The target is a helix-turn-helix transcriptional regulator from Gammaproteobacteria.

Target sequence: MVHISFSRNFKSANGISFNTWLINARLNQSLELLESTNLAVTEVSEKAGFSSEQIYRKHFVQKYGIAPKAWKKMFKSKSTR

Starting minibinder sequence: SNEEAAEEAQNKRDEKTAFKVGKSAIKLYKEIQKAKRAGKSLKGLRKQLKRHRKTLKKLEGNKVLKKDVKEIQAAVEFLLNLVN

Computed backbone of the complex, before any changes:
């Protein structure tokens, strides 16, 4: 199947799979939303392009070590001093 | 057969096109972030993304690359949303 050829070539050339790259880009956008708006986590996940809040939370915790709600709380605490 | 050879050649061309668009998407994401931080115009980046959207639409008929094209389309639409 040619599909395996594309995925292998892309990962070899770029160091990560295209799917992983897109997840990371969506997570980065979600940080901007959490920090710059008062949107609920559900709406942040939708605007960042995740298919569900639970998928968003799983990837977010895997990458950043804490939940999106905790991140928002920690950022807002630092911003207001 | 001749049909099989022609289909294989088309699949190889389509794979190269998809690969170039995918690489371009990664580069454009970085350029968008840089332009936003600098307060610079996003018009050229938006134009490139619209061209990629059109290119990927032409690839929708390729059954071998269907999943890959959909993933790259999702990335292009994500990037277009950043530059709207």

Every structure and binding effect described here is a computed estimate, presumably a sensible one, rather than a measurement.

## Round 1

The binder substitutions K67L, D68T and I72W give a poorer predicted binder than the starting design. On binder helix 3, position 67 makes no lasting target contact either way, T68 still rests on target F6, and W72 adds target F10 to the F6 and F18 that isoleucine reaches. Binder L65 also meets target F6. These added contacts do not explain the decline, and the starting design remains the running best.

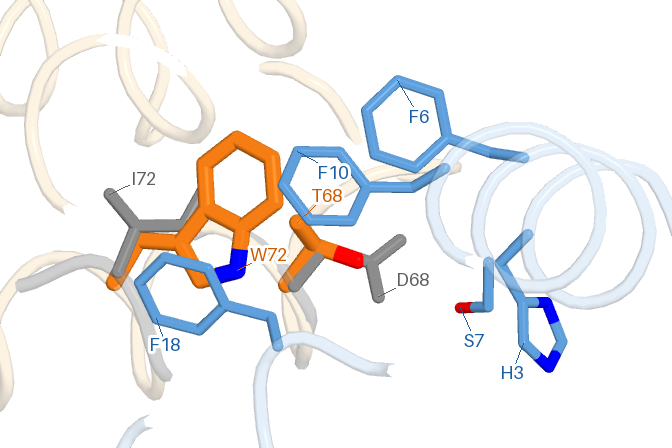
I72W and D68T near target F6, F10 and F18, with old side chains in gray, new ones in orange and target residues in blue. The close-ups each come from a single predicted structure, whose polar contacts are dashed; some don't hold up in repeat predictions, and the text doesn't count them.

## Round 2

With A25K, V64L and E71F, the design is predicted to bind far more weakly. K25 on binder helix 1 now lies against target F18 and W21, binder F71 also meets F18, and loop position 64 still only grazes target H3. Meanwhile, binder I72 loses target F18 and binder F19 loses target A13. The larger side chains may displace existing packing, and none is kept.

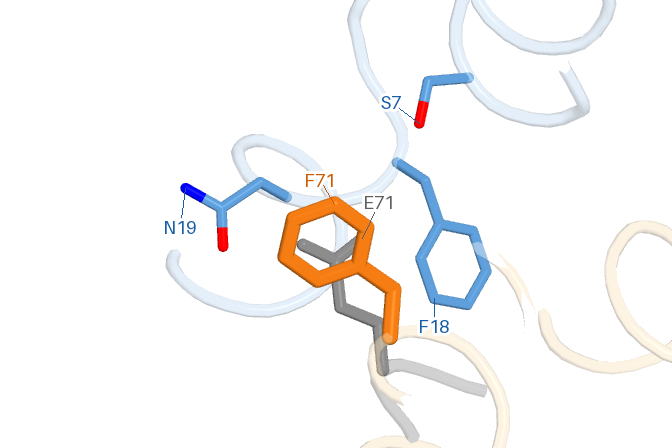
E71F beside target S7, F18 and N19.

## Round 3

F19L, L65P and F78I make a far poorer predicted binder. In the running best, binder F19 covers target F6, F10 and A13, while binder F78 lies across target L22, A25, R26 and Q29. The discarded variant cannot be placed reliably on the target, so its contacts are unknown. Losing either ring could matter, as could a proline that constrains the binder's loop.

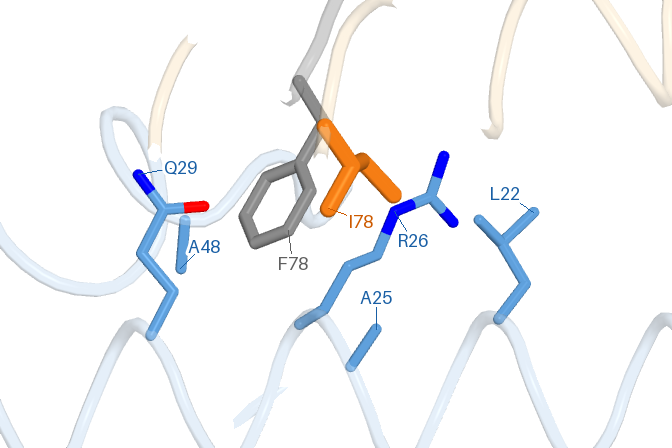
F78I with target L22, A25, R26 and Q29.

## Round 4

Predicted binding is much weaker with D68Y and E71H, so both are dropped. Where binder D68 touches just target F6, tyrosine also reaches target H3 and S7, hydrogen bonding to S7 and the H3 backbone. Binder H71 settles on target F18, which glutamate only brushes. The contacts offer no clear cause: a fuller interface need not fare better.

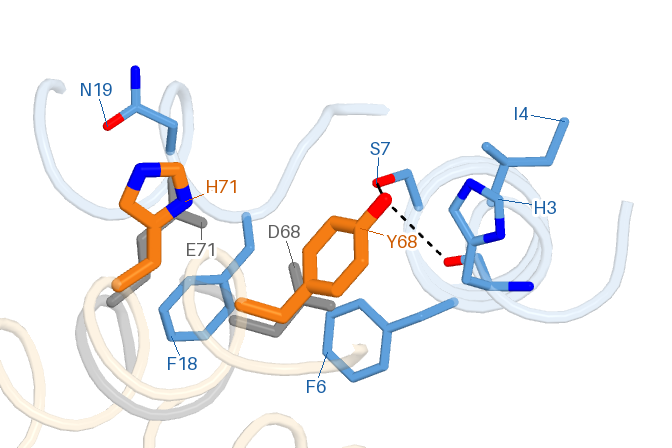
D68Y and E71H near target H3, F6, S7 and F18.

## Round 5

A6E and F19M leave predicted binding about the same. Binder position 6 has no stable target contact in either form. M19 keeps target F6 and F10 and trades A13 for N9, suggesting that a flexible, nonpolar side chain can stand in for the ring. The running best is unchanged.

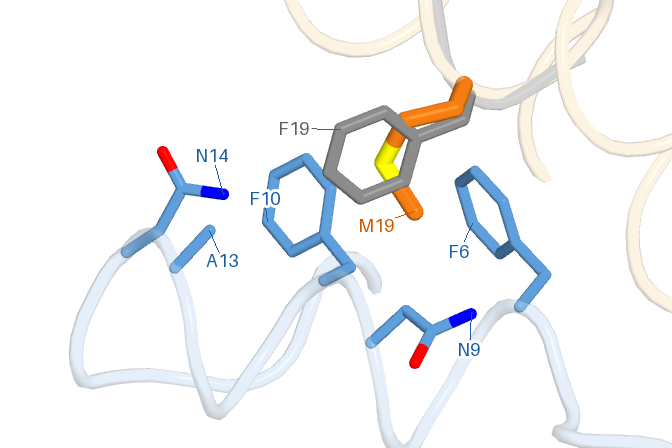
F19M among target F6, N9, F10 and A13.

## Round 6

The variant carrying I26V and F78K is predicted to bind far more weakly and is set aside. It has no dependable bound arrangement. Valine shortens a binder side chain that sits against target F10 and W21, while lysine brings a charge to where the ring covers target L22 and A25. Burying a charge is generally costly, but this pair cannot separate the two effects.

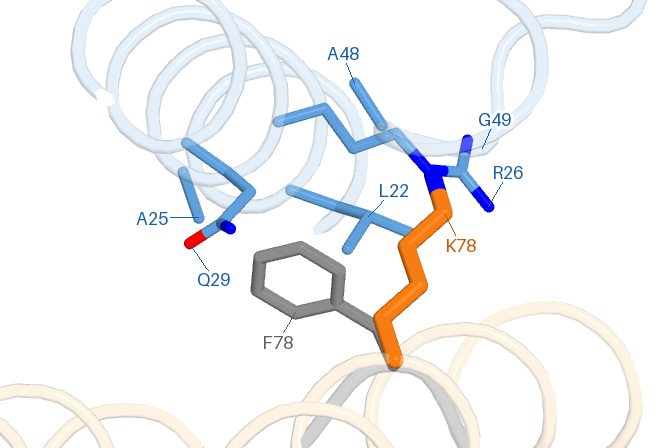
F78K, laid onto the earlier design's pose, near target L22, A25, R26 and Q29.

## Round 7

A74L with L82Q yields a much poorer predicted binder, and neither is retained. Binder position 74 only skims target L22 and R26 before and after. Near the end of helix 3, Q82 replaces leucine's packing against target Q29 with a hydrogen bond. That may be a poor exchange, since water competes for exposed polar groups.

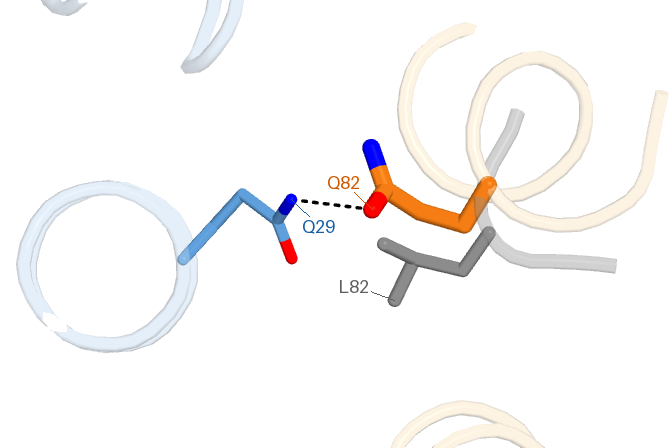
L82Q next to target Q29.

## Round 8

With K23M and E77K, the design is predicted to bind more tightly. On binder helix 1, K23 hardly reaches target F10 and N14, whereas methionine packs against both. Position 77 makes no persistent target contact in either form. An uncharged chain beside the target's aromatic ring is a plausible explanation, although the substitutions are not tested separately. Both enter the running best.

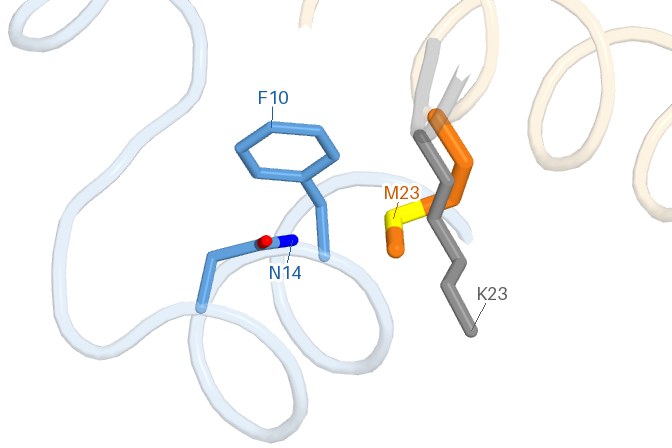
K23M beside target F10 and N14.

## Round 9

D68T and A75W sharply weaken predicted binding and are not adopted. In the running best, binder D68 touches target F6 and hydrogen bonds to target S7, and the small binder A75 fits against target F18 and L22. The variant's placement is uncertain. Tryptophan may be too large for this spot, and threonine may not preserve the hydrogen bond.

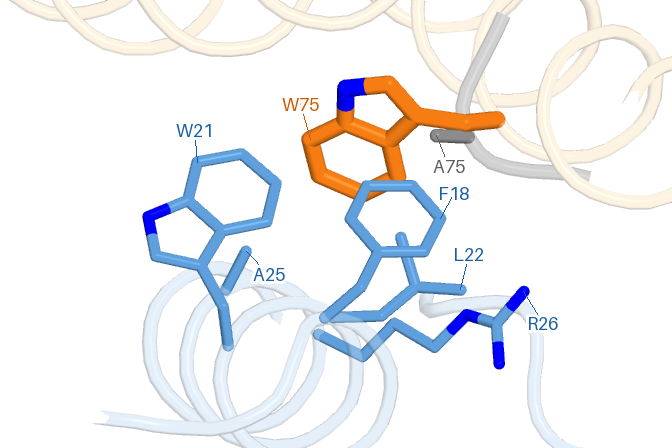
A75W with target F18, W21 and L22.

## Round 10

Combining Y29F, D68E and F78N produces a far poorer predicted binder, with no trustworthy model of the complex. Y29F removes the hydroxyl available to bond with target N28, D68E lengthens the side chain bonded to target S7, and F78N swaps a broad nonpolar ring for a small amide. Any of these could contribute, and the running best stands.

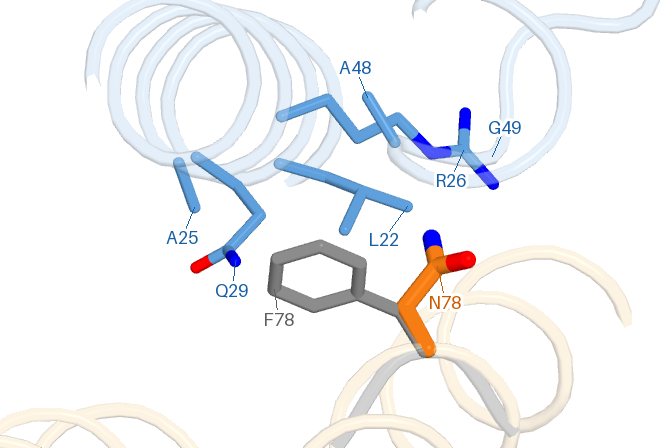
F78N, overlaid on the earlier design's pose, with target L22, A25, R26 and Q29.

## Round 11

I26V, R51K and A75G give a better predicted binder, which becomes the running best. Binder V26 retains target F10 and W21, position 51 on helix 2 has no steady partner on the target, and G75 only grazes target F18 and L22, where alanine packs. Elsewhere, binder M23 gains target A13 and binder Q33 hydrogen bonds to target Q29. Target F18 now meets binder A25 and loses binder E71 and I72.

Trimming side chains may let the helices settle differently, though no single substitution can be credited. The presence of valine here also points to F78K as the likelier problem in round 6.

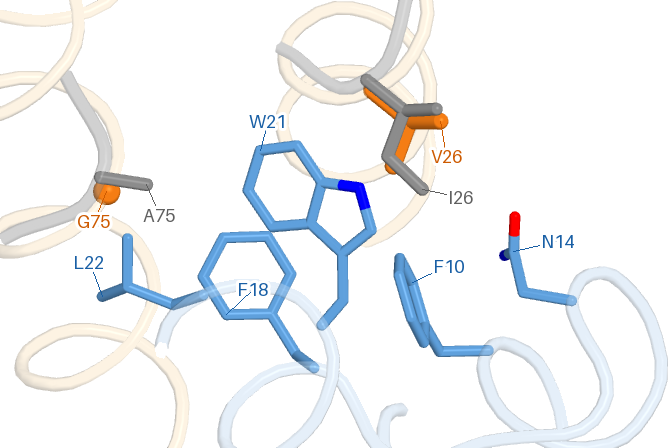
I26V and A75G near target F10, F18, W21 and L22.

## Round 12

After E71N, F78Y and L82F, the design is predicted to bind far more weakly, so none carries forward. Binder N71 stays at the fringe, Y78 keeps the ring's contacts and adds a hydrogen bond to the backbone of target A25, and F82 still meets target Q29. However, binder Q33 loses its bond to Q29. Extra bulk may disturb this end of the interface, though the contacts change little for so large a drop.

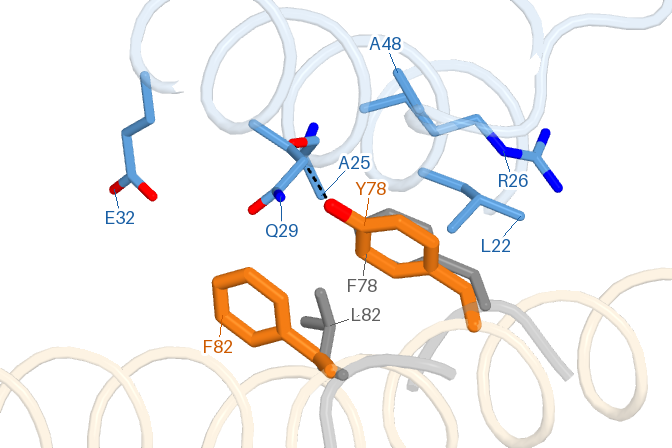
F78Y and L82F alongside target L22, A25, R26 and Q29.

## Round 13

A25V, A74I and G75M make a much poorer predicted binder and are rejected. Binder M75 reaches target F18 and W21, but binder V25 loses F18, and I74 remains peripheral. Farther away, binder E15 gives up its packing on target S5 and F6 and its bond to the F6 backbone. As in round 9, a large residue at 75 may keep the binder from seating properly.

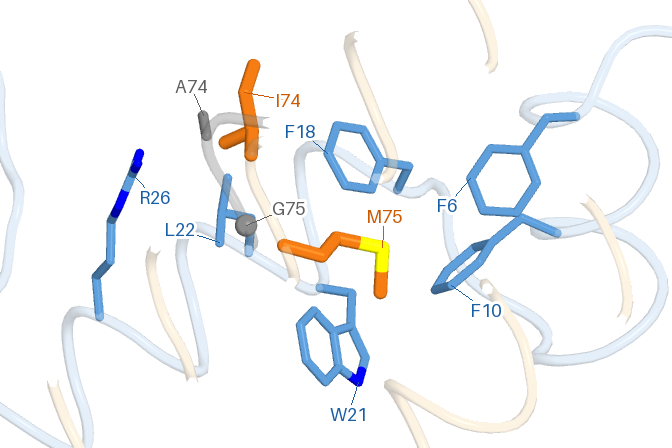
G75M and A74I near target F18, W21, L22 and R26.

## Round 14

Predicted binding falls steeply with E15W, Q33E and I72F, leaving the running best in place. Binder W15 lies against target I4, F6 and N9 but lacks glutamate's hydrogen bonds. Binder E33 bonds to target N28 instead of Q29 and sits near the similarly charged target E32. Binder F72 adds target F18, while binder D68 loses its bond to target S7. Lost hydrogen bonds and repulsion may outweigh the new packing.

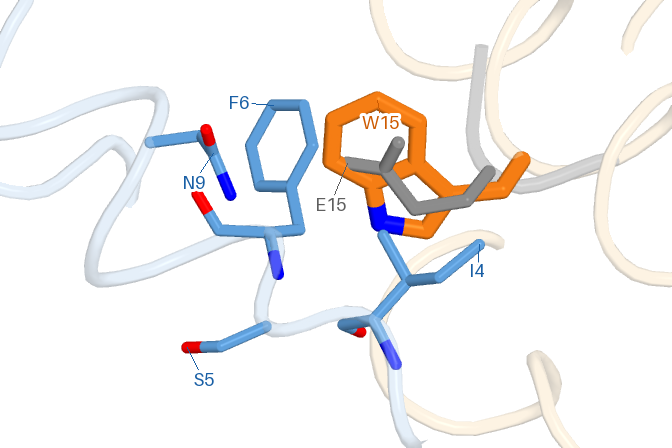
E15W with target I4, S5, F6 and N9.

## Round 15

G22A, A25L and Y29F result in about equal predicted binding and are not carried forward. Binder A22 packs against target F6, F10 and F18, which glycine scarcely touches, and binder L25 keeps F18. Binder F29 stays on target W21 and A25 but loses tyrosine's hydrogen bonds to target N28 and Q29. Binder E15 also loses target S5 and F6, so gains and losses may cancel.

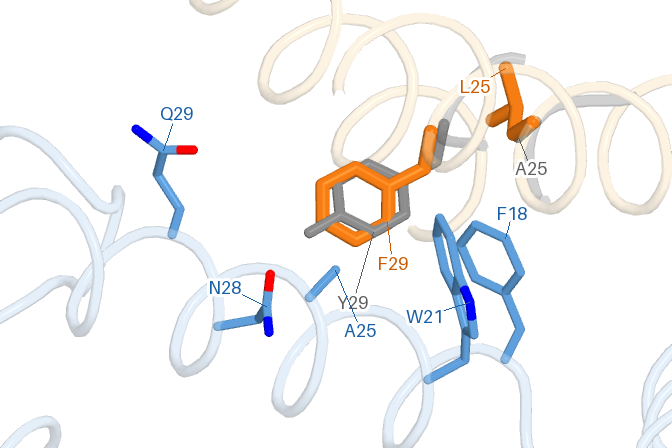
Y29F and A25L beside target F18, W21, N28 and Q29.

## Round 16

The design with D68E and L82F is predicted to bind more weakly and is passed over. Binder E68 still touches target F6 but no longer bonds to target S7. Binder F82 stays against target Q29 while binder Q33 loses its bond there, as in round 12. Even conservative substitutions may upset the geometry that hydrogen bonds require.

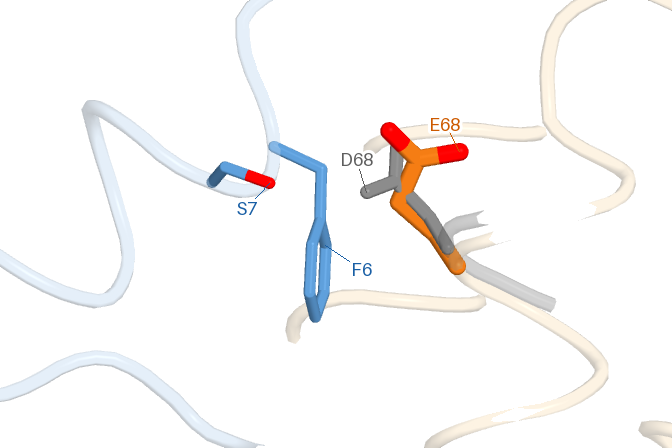
D68E next to target F6 and S7.

## Round 17

E71R, I72F and F78Y give a far poorer predicted binder, and the running best holds. These substitutions reverse a charge near target F18, N19 and L22, enlarge the side chain on target F6, and add a hydroxyl to the ring against target A25. Without a reliable placement for the variant, the cause remains open.

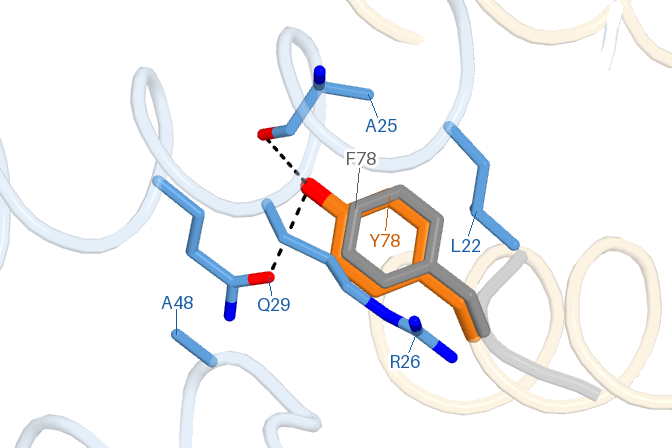
F78Y among target L22, A25, R26 and Q29.

## Round 18

With E15V and V26I, predicted binding is essentially unchanged, and neither is kept. Binder V15 retains only target S5, giving up F6 and N9, while binder I26 touches target F10 and W21 just as valine does. Unless the two substitutions offset each other, the hydrogen bonds of E15 appear dispensable, which cautions against blaming their loss for round 14.

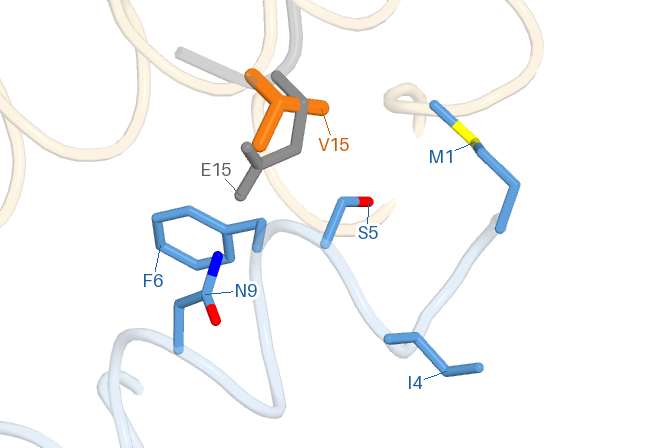
E15V near target S5, F6 and N9.

## What the target wants

The best design overall comes from round 11 and carries K23M, I26V, R51K, A75G and E77K. It is predicted to bind far more tightly than the starting design, with a confidently modelled interface.

Final sequence: SNEEAAEEAQNKRDEKTAFKVGMSAVKLYKEIQKAKRAGKSLKGLRKQLKKHRKTLKKLEGNKVLKKDVKEIQAGVKFLLNLVN

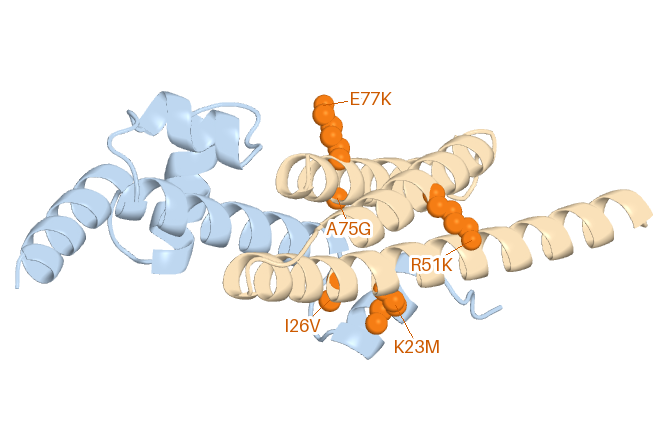
The whole final complex, with the target in pale blue, the binder in pale orange and side chains that differ from the start as orange spheres.

The predictions favor a binder whose helices 1 and 3 cover target F6, F10, F18, W21 and L22 with closely fitting nonpolar side chains. On binder helix 1, that means phenylalanine or methionine at 19, methionine at 23, valine or isoleucine at 26, and an aromatic ring at 29, with alanine at 25 meeting target F18. On helix 3, they favor isoleucine at 72, a very small residue at 75, phenylalanine at 78 and leucine at 82.

Hydrogen bonds border this patch, from binder D68 to target S7 and from binder Y29 and Q33 around target N28 and Q29. Those made by binder E15 and Y29 appear more negotiable.

The predictions argue against bulk at binder positions 72 and 75, and against replacing binder D68, E71, F78 or L82. Every variant that does so is a poorer predicted binder, although each carries other substitutions too. Several of them gain contacts, so what the predictions favor appears to be a snug fit that leaves neighboring interactions intact.